Scientist: The surface this antibody Fv covers is a patch of helices and loops, mixing charged side chains with small and hydrophobic ones, on a CsbD-like domain-containing protein from Alphaproteobacteria.

The target is: MSKEPGWDAKAIGEIAARQYGNFNKMFEQHGWPERGQDMMRKVQTRVKEQYGSIAAFVEKHKAGQ

The starting design is: VH: QVQLVQSGAEVKKPGASVKVSCKAFGYTFTDGLIHWVRQAPGQGLEWVGWILPSYGDTNYAQKFQGRVTMTRDTSISTAYMELSRLRSDDTAVYYCARLNFLQEALDIWGQGTMVTVSS VL: DIQMTQSPSSVSASVGDRVTIACRASESVHDSLNWYQQRPGKAPQLLIYAADELHSGVPSRFSGSGSGTDFTLTINSLQPEDFATYYCQQYNDYPVTFGGGTKLEIK

Modelled complex:
Amino acid sequence: MSKEPGWDAKAIGEIAARQYGNFNKMFEQHGWPERGQDMMRKVQTRVKEQYGSIAAFVEKHKAGQ
Amino acid sequence: QVQLVQSGAEVKKPGASVKVSCKAFGYTFTDGLIHWVRQAPGQGLEWVGWILPSYGDTNYAQKFQGRVTMTRDTSISTAYMELSRLRSDDTAVYYCARLNFLQEALDIWGQGTMVTVSS
Amino acid sequence: DIQMTQSPSSVSASVGDRVTIACRASESVHDSLNWYQQRPGKAPQLLIYAADELHSGVPSRFSGSGSGTDFTLTINSLQPEDFATYYCQQYNDYPVTFGGGTKLEIK
Repeated sequence: MSKEPGWDAKAIGEIAARQYGNFNKMFEQHGWPERGQDMMRKVQTRVKEQYGSIAAFVEKHKAGQ
Repeated sequence: QVQLVQSGAEVKKPGASVKVSCKAFGYTFTDGLIHWVRQAPGQGLEWVGWILPSYGDTNYAQKFQGRVTMTRDTSISTAYMELSRLRSDDTAVYYCARLNFLQEALDIWGQGTMVTVSS
Repeated sequence: DIQMTQSPSSVSASVGDRVTIACRASESVHDSLNWYQQRPGKAPQLLIYAADELHSGVPSRFSGSGSGTDFTLTINSLQPEDFATYYCQQYNDYPVTFGGGTKLEIK
């Protein structure tokens, strides 16, 4: 995957849609309380915390395709 | 410049199928979701479902499960919605709309396609 | 399914008025609430996302507020071009649902 600007937003959004339905469902399943505003920063923070990096998160979810 | 352009109006008989197209211009078609939303004459908006153009995954409202099929052809930046076993209460304007992942909102809408179902 | 109830169903107002439109969800949708404007014969257009974030190009006389179950769209200093129907829409849970609409008529 190219590291162009916005790659992380696209990758995270696609995984959320495919495997959870949307960001709200993704957060619900992870037990993360945030909703609504500034979600891309919130999701990046939570993903880095739990998975170590955005790239690691993406790779883990490619394996579950 | 960014727009979604839909196919023309359709008149169908009960029991038939209709396939509406939605072509994207001015943005990368695989970025975001394409939602389908319908509006019966004089009524409000009703969600039909979405397709993720990059992978082809779909999510349909339960009401339409088994009658709706959403597809896409990424080579021509076009999404499709097919609704089968039409009945008169399927008469509506059918919109496609882009969901932007950053906003989680329908920020670009097609012009709508009127589908009329009558005997 | 999350039911979205809009009130009033219609409102008549004069140019320059402040208009408030309410949207109530049957259960909490947190901040996951969008507002759309639909002019007669046209497709809807996004006004506000995430309850209170103004979409690009939307005039500052529009504002949104609320969270949880109760939301408000406010138009300050109503203009003739604001004659339209307004819809709220939740995206907290599937199916995505819209309010029944509020038709704004200019006196």

Colleague: Every structure and binding effect we discuss is computed, not measured. Numbering is sequential along each chain. Binder residues carry VH or VL, and all others are the target's. The parent is the best design so far.

Scientist: VL S32 hydrogen-bonds to N24. Is the VL S32D variant predicted to be a stronger binder?

Colleague: No, it is predicted to be weaker, so the parent stays. The aspartate only grazes N24 and G36, and losing the hydrogen bond probably accounts for the drop.

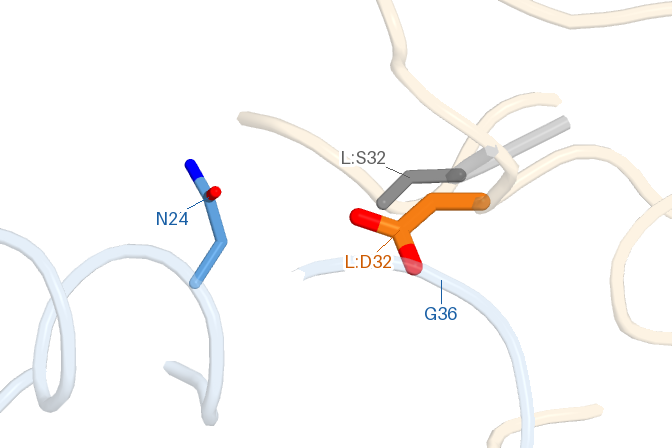
VL S32D near target N24 and G36, with the old side chain gray, the new one orange and target residues blue. Only one of the repeated predictions is pictured each time, with dashes for its possible hydrogen bonds; the description keeps to bonds found in a majority of the models.

Scientist: VH L52 rests against E14 and R18, VL D93 forms a salt bridge with K25, and VL Y94 contacts G21 and N22. Does VH L52I + VL D93Y + VL Y94R reduce the modelled hold?

Colleague: Yes, the modelled hold is greatly reduced, and no reliable pose emerges. Removing an acid and adding a positive charge near K25 may hurt, but the three effects can't be separated.

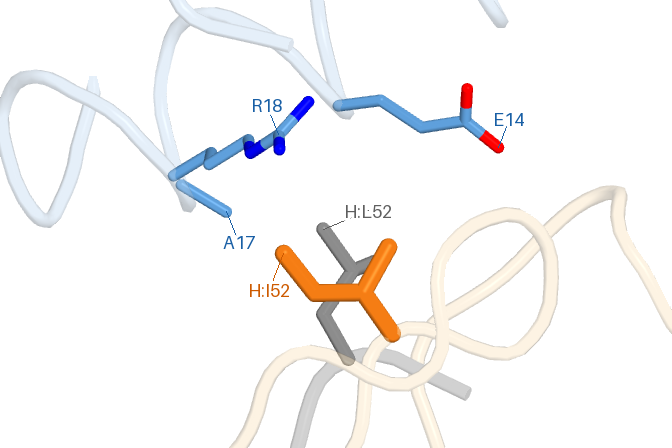
VH L52I beside target E14, A17 and R18.

Scientist: VH D57 pairs with R18, VH E104 hydrogen-bonds to the F23 backbone, and the VL Y91 backbone bonds to N22. Would VH D57W + VH E104L + VL Y91H be expected to mature affinity?

Colleague: No, predicted affinity erodes sharply. The binder's placement is uncertain, though giving up two acids with polar partners is a plausible cause.

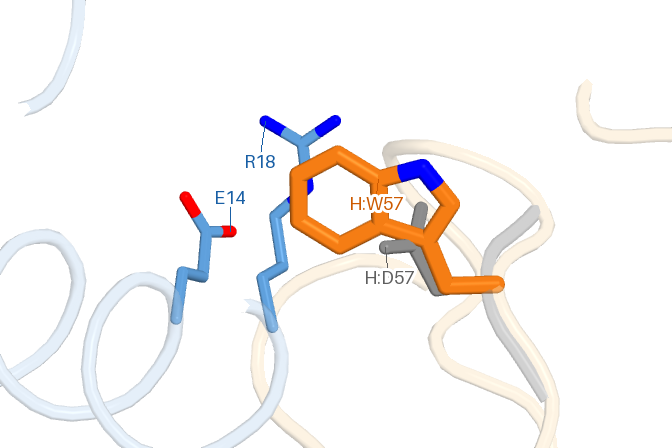
VH D57W, laid onto the parent's pose, with target E14 and R18.

Scientist: VH E104 also lies against F23, VL H30 against R35, and VL S32 bonds to N24. True or false: VH E104L + VL H30F + VL S32P would boost computed affinity.

Colleague: False; computed affinity goes down. Leucine touches F23 and M39, phenylalanine keeps R35, and proline has no lasting contact. The added hydrophobic contact apparently doesn't repay two lost hydrogen bonds.

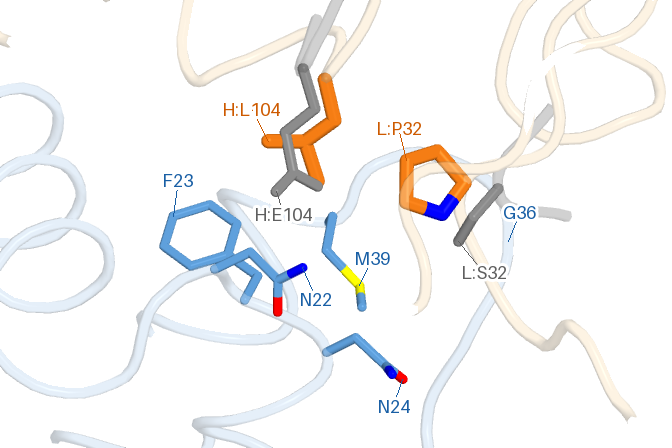
VH E104L + VL S32P among target N22, F23, N24, G36 and M39.

Scientist: VH F101 covers G13 and E14, while VL L33 has no stable target contact. Could VH F101Y + VL L33V boost predicted binding?

Colleague: Yes, a boost is predicted, and this variant becomes the parent. Tyrosine covers the same residues, valine stays off the target, and VH L33 now meets A17. The loops may settle better, but neither mutation can take sole credit.

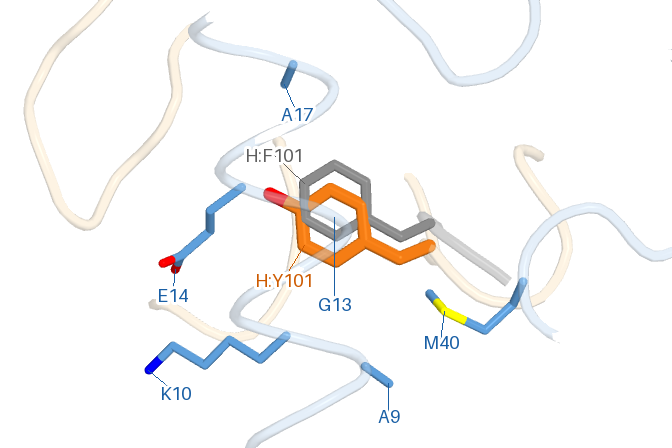
VH F101Y with target K10, G13, E14 and A17.

Scientist: In this parent, VH E104 simply leans on F23, and VL D31 on G36 and Q37. What does VH E104L + VL D31T do to predicted affinity?

Colleague: It lowers predicted affinity substantially, so neither is kept. Leucine reaches F23 and M39, and threonine bonds to the Q37 backbone. VH Y101 gains contact with K10, but VL Y91 loses its bond to N22, suggesting a disturbed polar network.

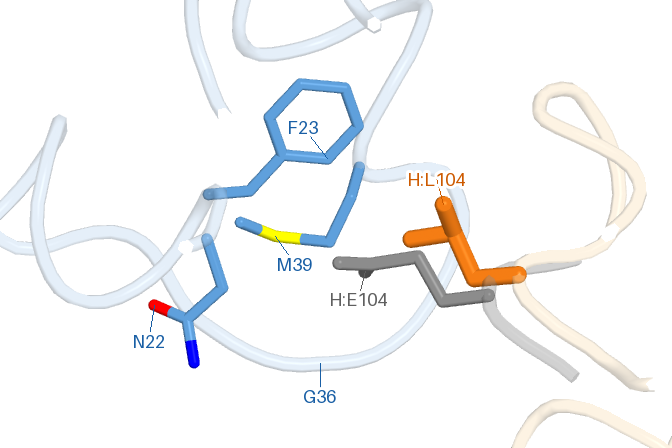
VH E104L near target N22, F23, G36 and M39.

Scientist: VL D31, then, still touches G36 and Q37. Is the VL D31E variant a stronger binder in the predictions?

Colleague: Yes, it is predicted to be stronger and becomes the parent. Glutamate touches the same residues, so the contacts don't explain the gain. Its extra reach may place the charge more comfortably.

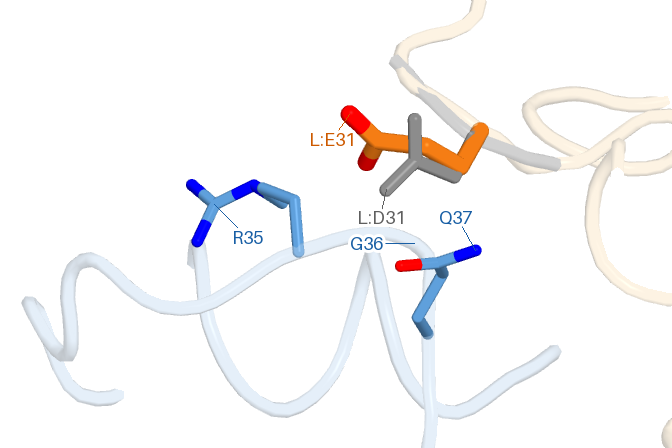
VL D31E beside target R35, G36 and Q37.

Scientist: VH D31 forms a salt bridge with K10, VH W50 sits on A17, and VH Y55 on R18. Does VH D31Q + VH W50N + VH Y55D loosen the modelled hold?

Colleague: Yes, the modelled hold is much looser, with no dependable pose. Removing a charge pair and two aromatic rings together probably strips away too much.

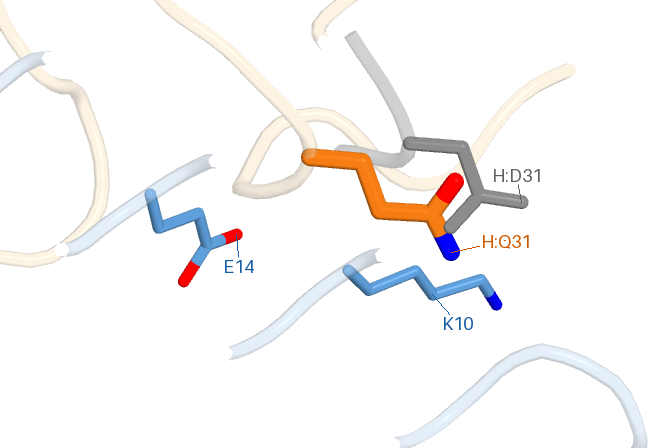
VH D31Q with target K10 and E14.

Scientist: VH Y101 covers G13 and E14, VH L102 touches M40, and VL N92 bonds to N22 and N24. Would VH Y101N + VH L102Q + VL N92D count as affinity-maturing in the predictions?

Colleague: No, expected affinity erodes badly, and the new contacts can't be assigned. Polar amides may be poor substitutes for a ring lying over glycine and a leucine against methionine.

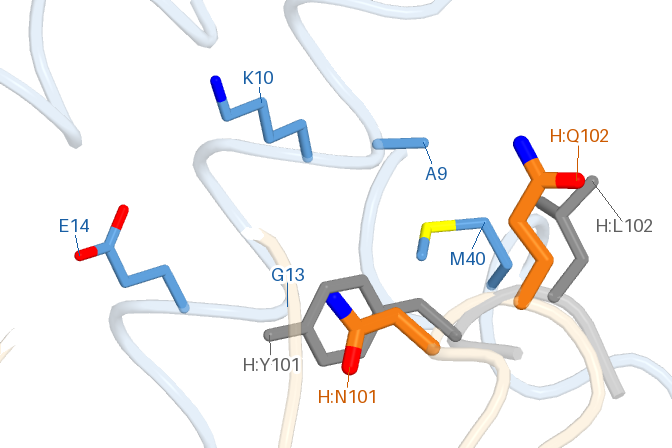
VH Y101N + VH L102Q near target G13, E14 and M40.

Scientist: VH L102 meets M40, and VL D93 pairs with K25. True or false: VH L102F + VL D93P would raise computed affinity.

Colleague: False; computed affinity falls steeply. Phenylalanine reaches P5 and A9 as well as M40, but proline gives up the salt bridge. Neighboring VL N92 gains packing against N24 and loses its backbone bond to N22. Proline may distort that loop, though the larger ring could also contribute.

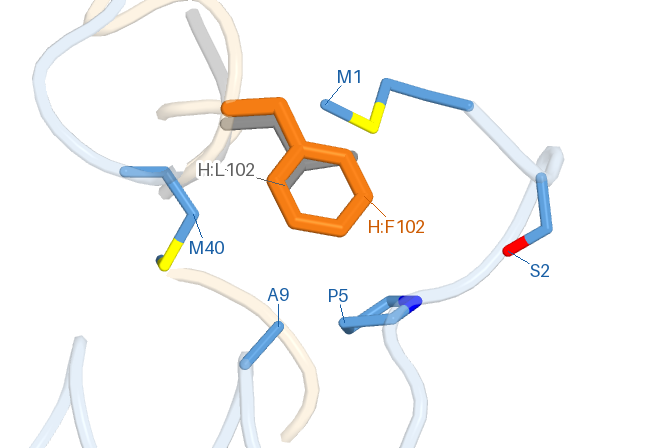
VH L102F with target P5, A9 and M40.

Scientist: With VH L102 against M40 and VH E104 against F23, could VH L102D + VH E104M improve predicted binding?

Colleague: No, binding is expected to fall greatly, and the complex has no trustworthy arrangement. Burying a charge beside methionine is one possible cost.

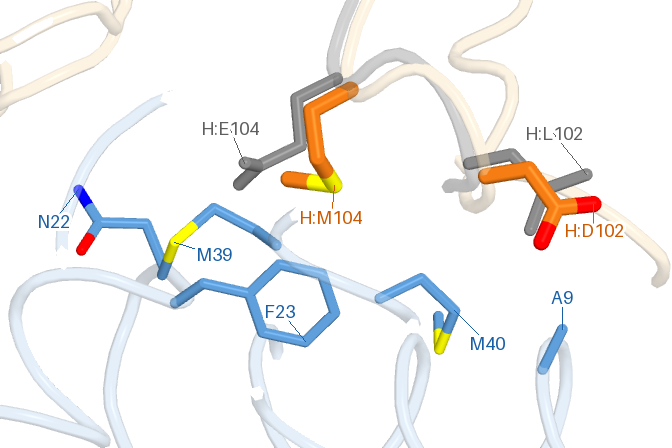
VH L102D + VH E104M near target F23, M39 and M40.

Scientist: VH L33 touches A17, and VH Y101 spans G13 and E14. What does VH L33I + VH Y101H do to modelled affinity?

Colleague: It lowers modelled affinity markedly. Isoleucine scarcely reaches A17, and histidine keeps only G13. The altered branching and smaller ring probably fit this helix less closely.

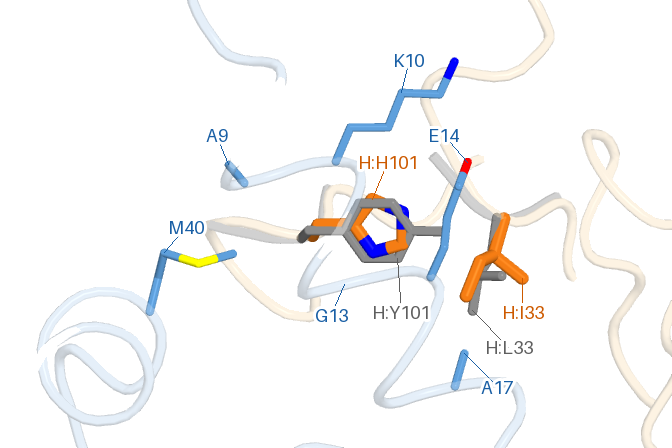
VH L33I + VH Y101H beside target G13, E14 and A17.

Scientist: VH L52 rests against E14 and R18. Is the VH L52Y variant expected to bind more strongly?

Colleague: No, it is predicted to be far weaker, so the parent stands. Tyrosine keeps both contacts and hydrogen-bonds to E14, while the third VH loop gains contacts with A9, A17 and F23. However, VH T30 loses its bond to K10, VH S54 its bond to E14, and VH W50 its contact with A17. The bulkier ring seems to displace its neighbors.

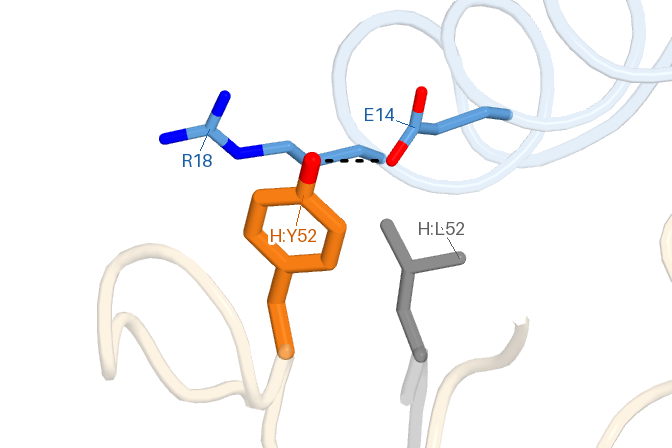
VH L52Y with target E14 and R18.

Scientist: VL D52 hydrogen-bonds to Q37, while VH Q103 and VL E53 lack lasting target contacts. Does VH Q103I + VL D52L + VL E53D weaken the predicted hold?

Colleague: No, the predicted hold becomes firmer, making this the parent. VL L52 and VL D53 both nestle against Q37, while VH I103 stays off the target. VL E31 trades its Q37 contact for a bond to the G36 backbone, and VH E104 regains its bond to the F23 backbone. A better fit around G36 and Q37 may explain the gain, but no mutation is isolated.

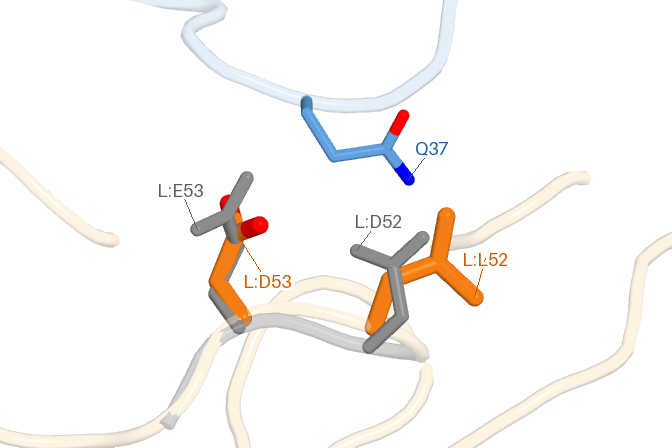
VL D52L + VL E53D beside target Q37.

Scientist: VL S32 bonds to N24, and framework residue VL Y49 has no stable target contact. True or false: VL S32T + VL Y49W would boost computed affinity.

Colleague: False; computed affinity drops. Neither new residue holds a target contact. VH L102 gains contact with E4, and VL D53 bonds to Q37 as VL A50 loses its own bond there. The VL N92 backbone switches from N22 to N24. Threonine retains a hydroxyl, but its methyl group may spoil serine's bonding geometry.

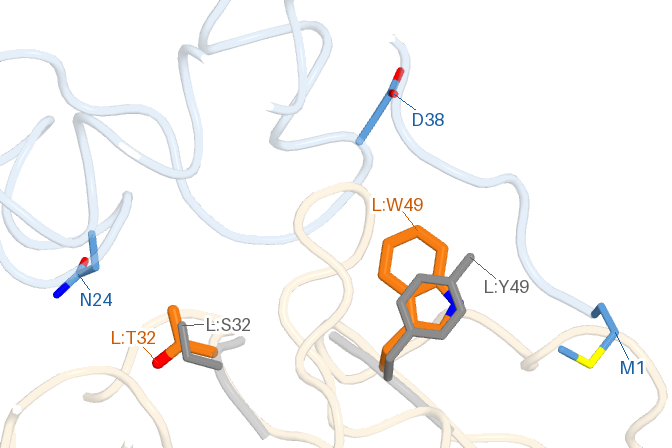
VL S32T + VL Y49W with target M1, N24 and D38.

Scientist: Which design comes out best overall?

Colleague: The one carrying VH F101Y + VH Q103I + VL D31E + VL L33V + VL D52L + VL E53D. It is predicted to bind far better than the start, with a confidently modelled interface.

Its sequence is: VH: QVQLVQSGAEVKKPGASVKVSCKAFGYTFTDGLIHWVRQAPGQGLEWVGWILPSYGDTNYAQKFQGRVTMTRDTSISTAYMELSRLRSDDTAVYYCARLNYLIEALDIWGQGTMVTVSS VL: DIQMTQSPSSVSASVGDRVTIACRASESVHESVNWYQQRPGKAPQLLIYAALDLHSGVPSRFSGSGSGTDFTLTINSLQPEDFATYYCQQYNDYPVTFGGGTKLEIK

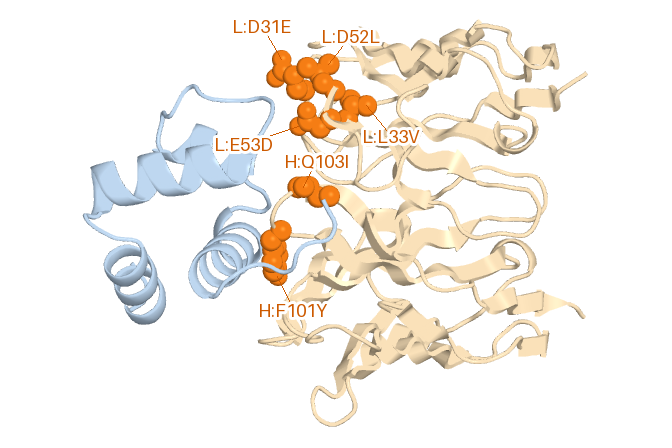
The whole final complex, with the target pale blue, the binder pale orange and side chains that differ from the start as orange spheres.

Scientist: What does this target want from a binder?

Colleague: The predictions favor acids facing its basic residues: VH D31 at K10, VH D57 at R18 and VL D93 at K25. They favor a large aromatic at VH 101 over G13 and E14, VH L33 and VH W50 on A17, and leucines at VH 52 and VH 102. Along G21 to N24, they favor hydrogen bonds from VH E104, VL S32, VL Y91, VL N92 and VL Y94. Near G36 and Q37 there is room for adjustment, with VL E31 preferred and VL L52 and VL D53 accommodated.

They disfavor tyrosine at VH 52, replacing VL S32, hydrophobic residues at VH 104 and polar ones at VH 102. Most of these preferences come from combined mutations, so they are less certain for any single position.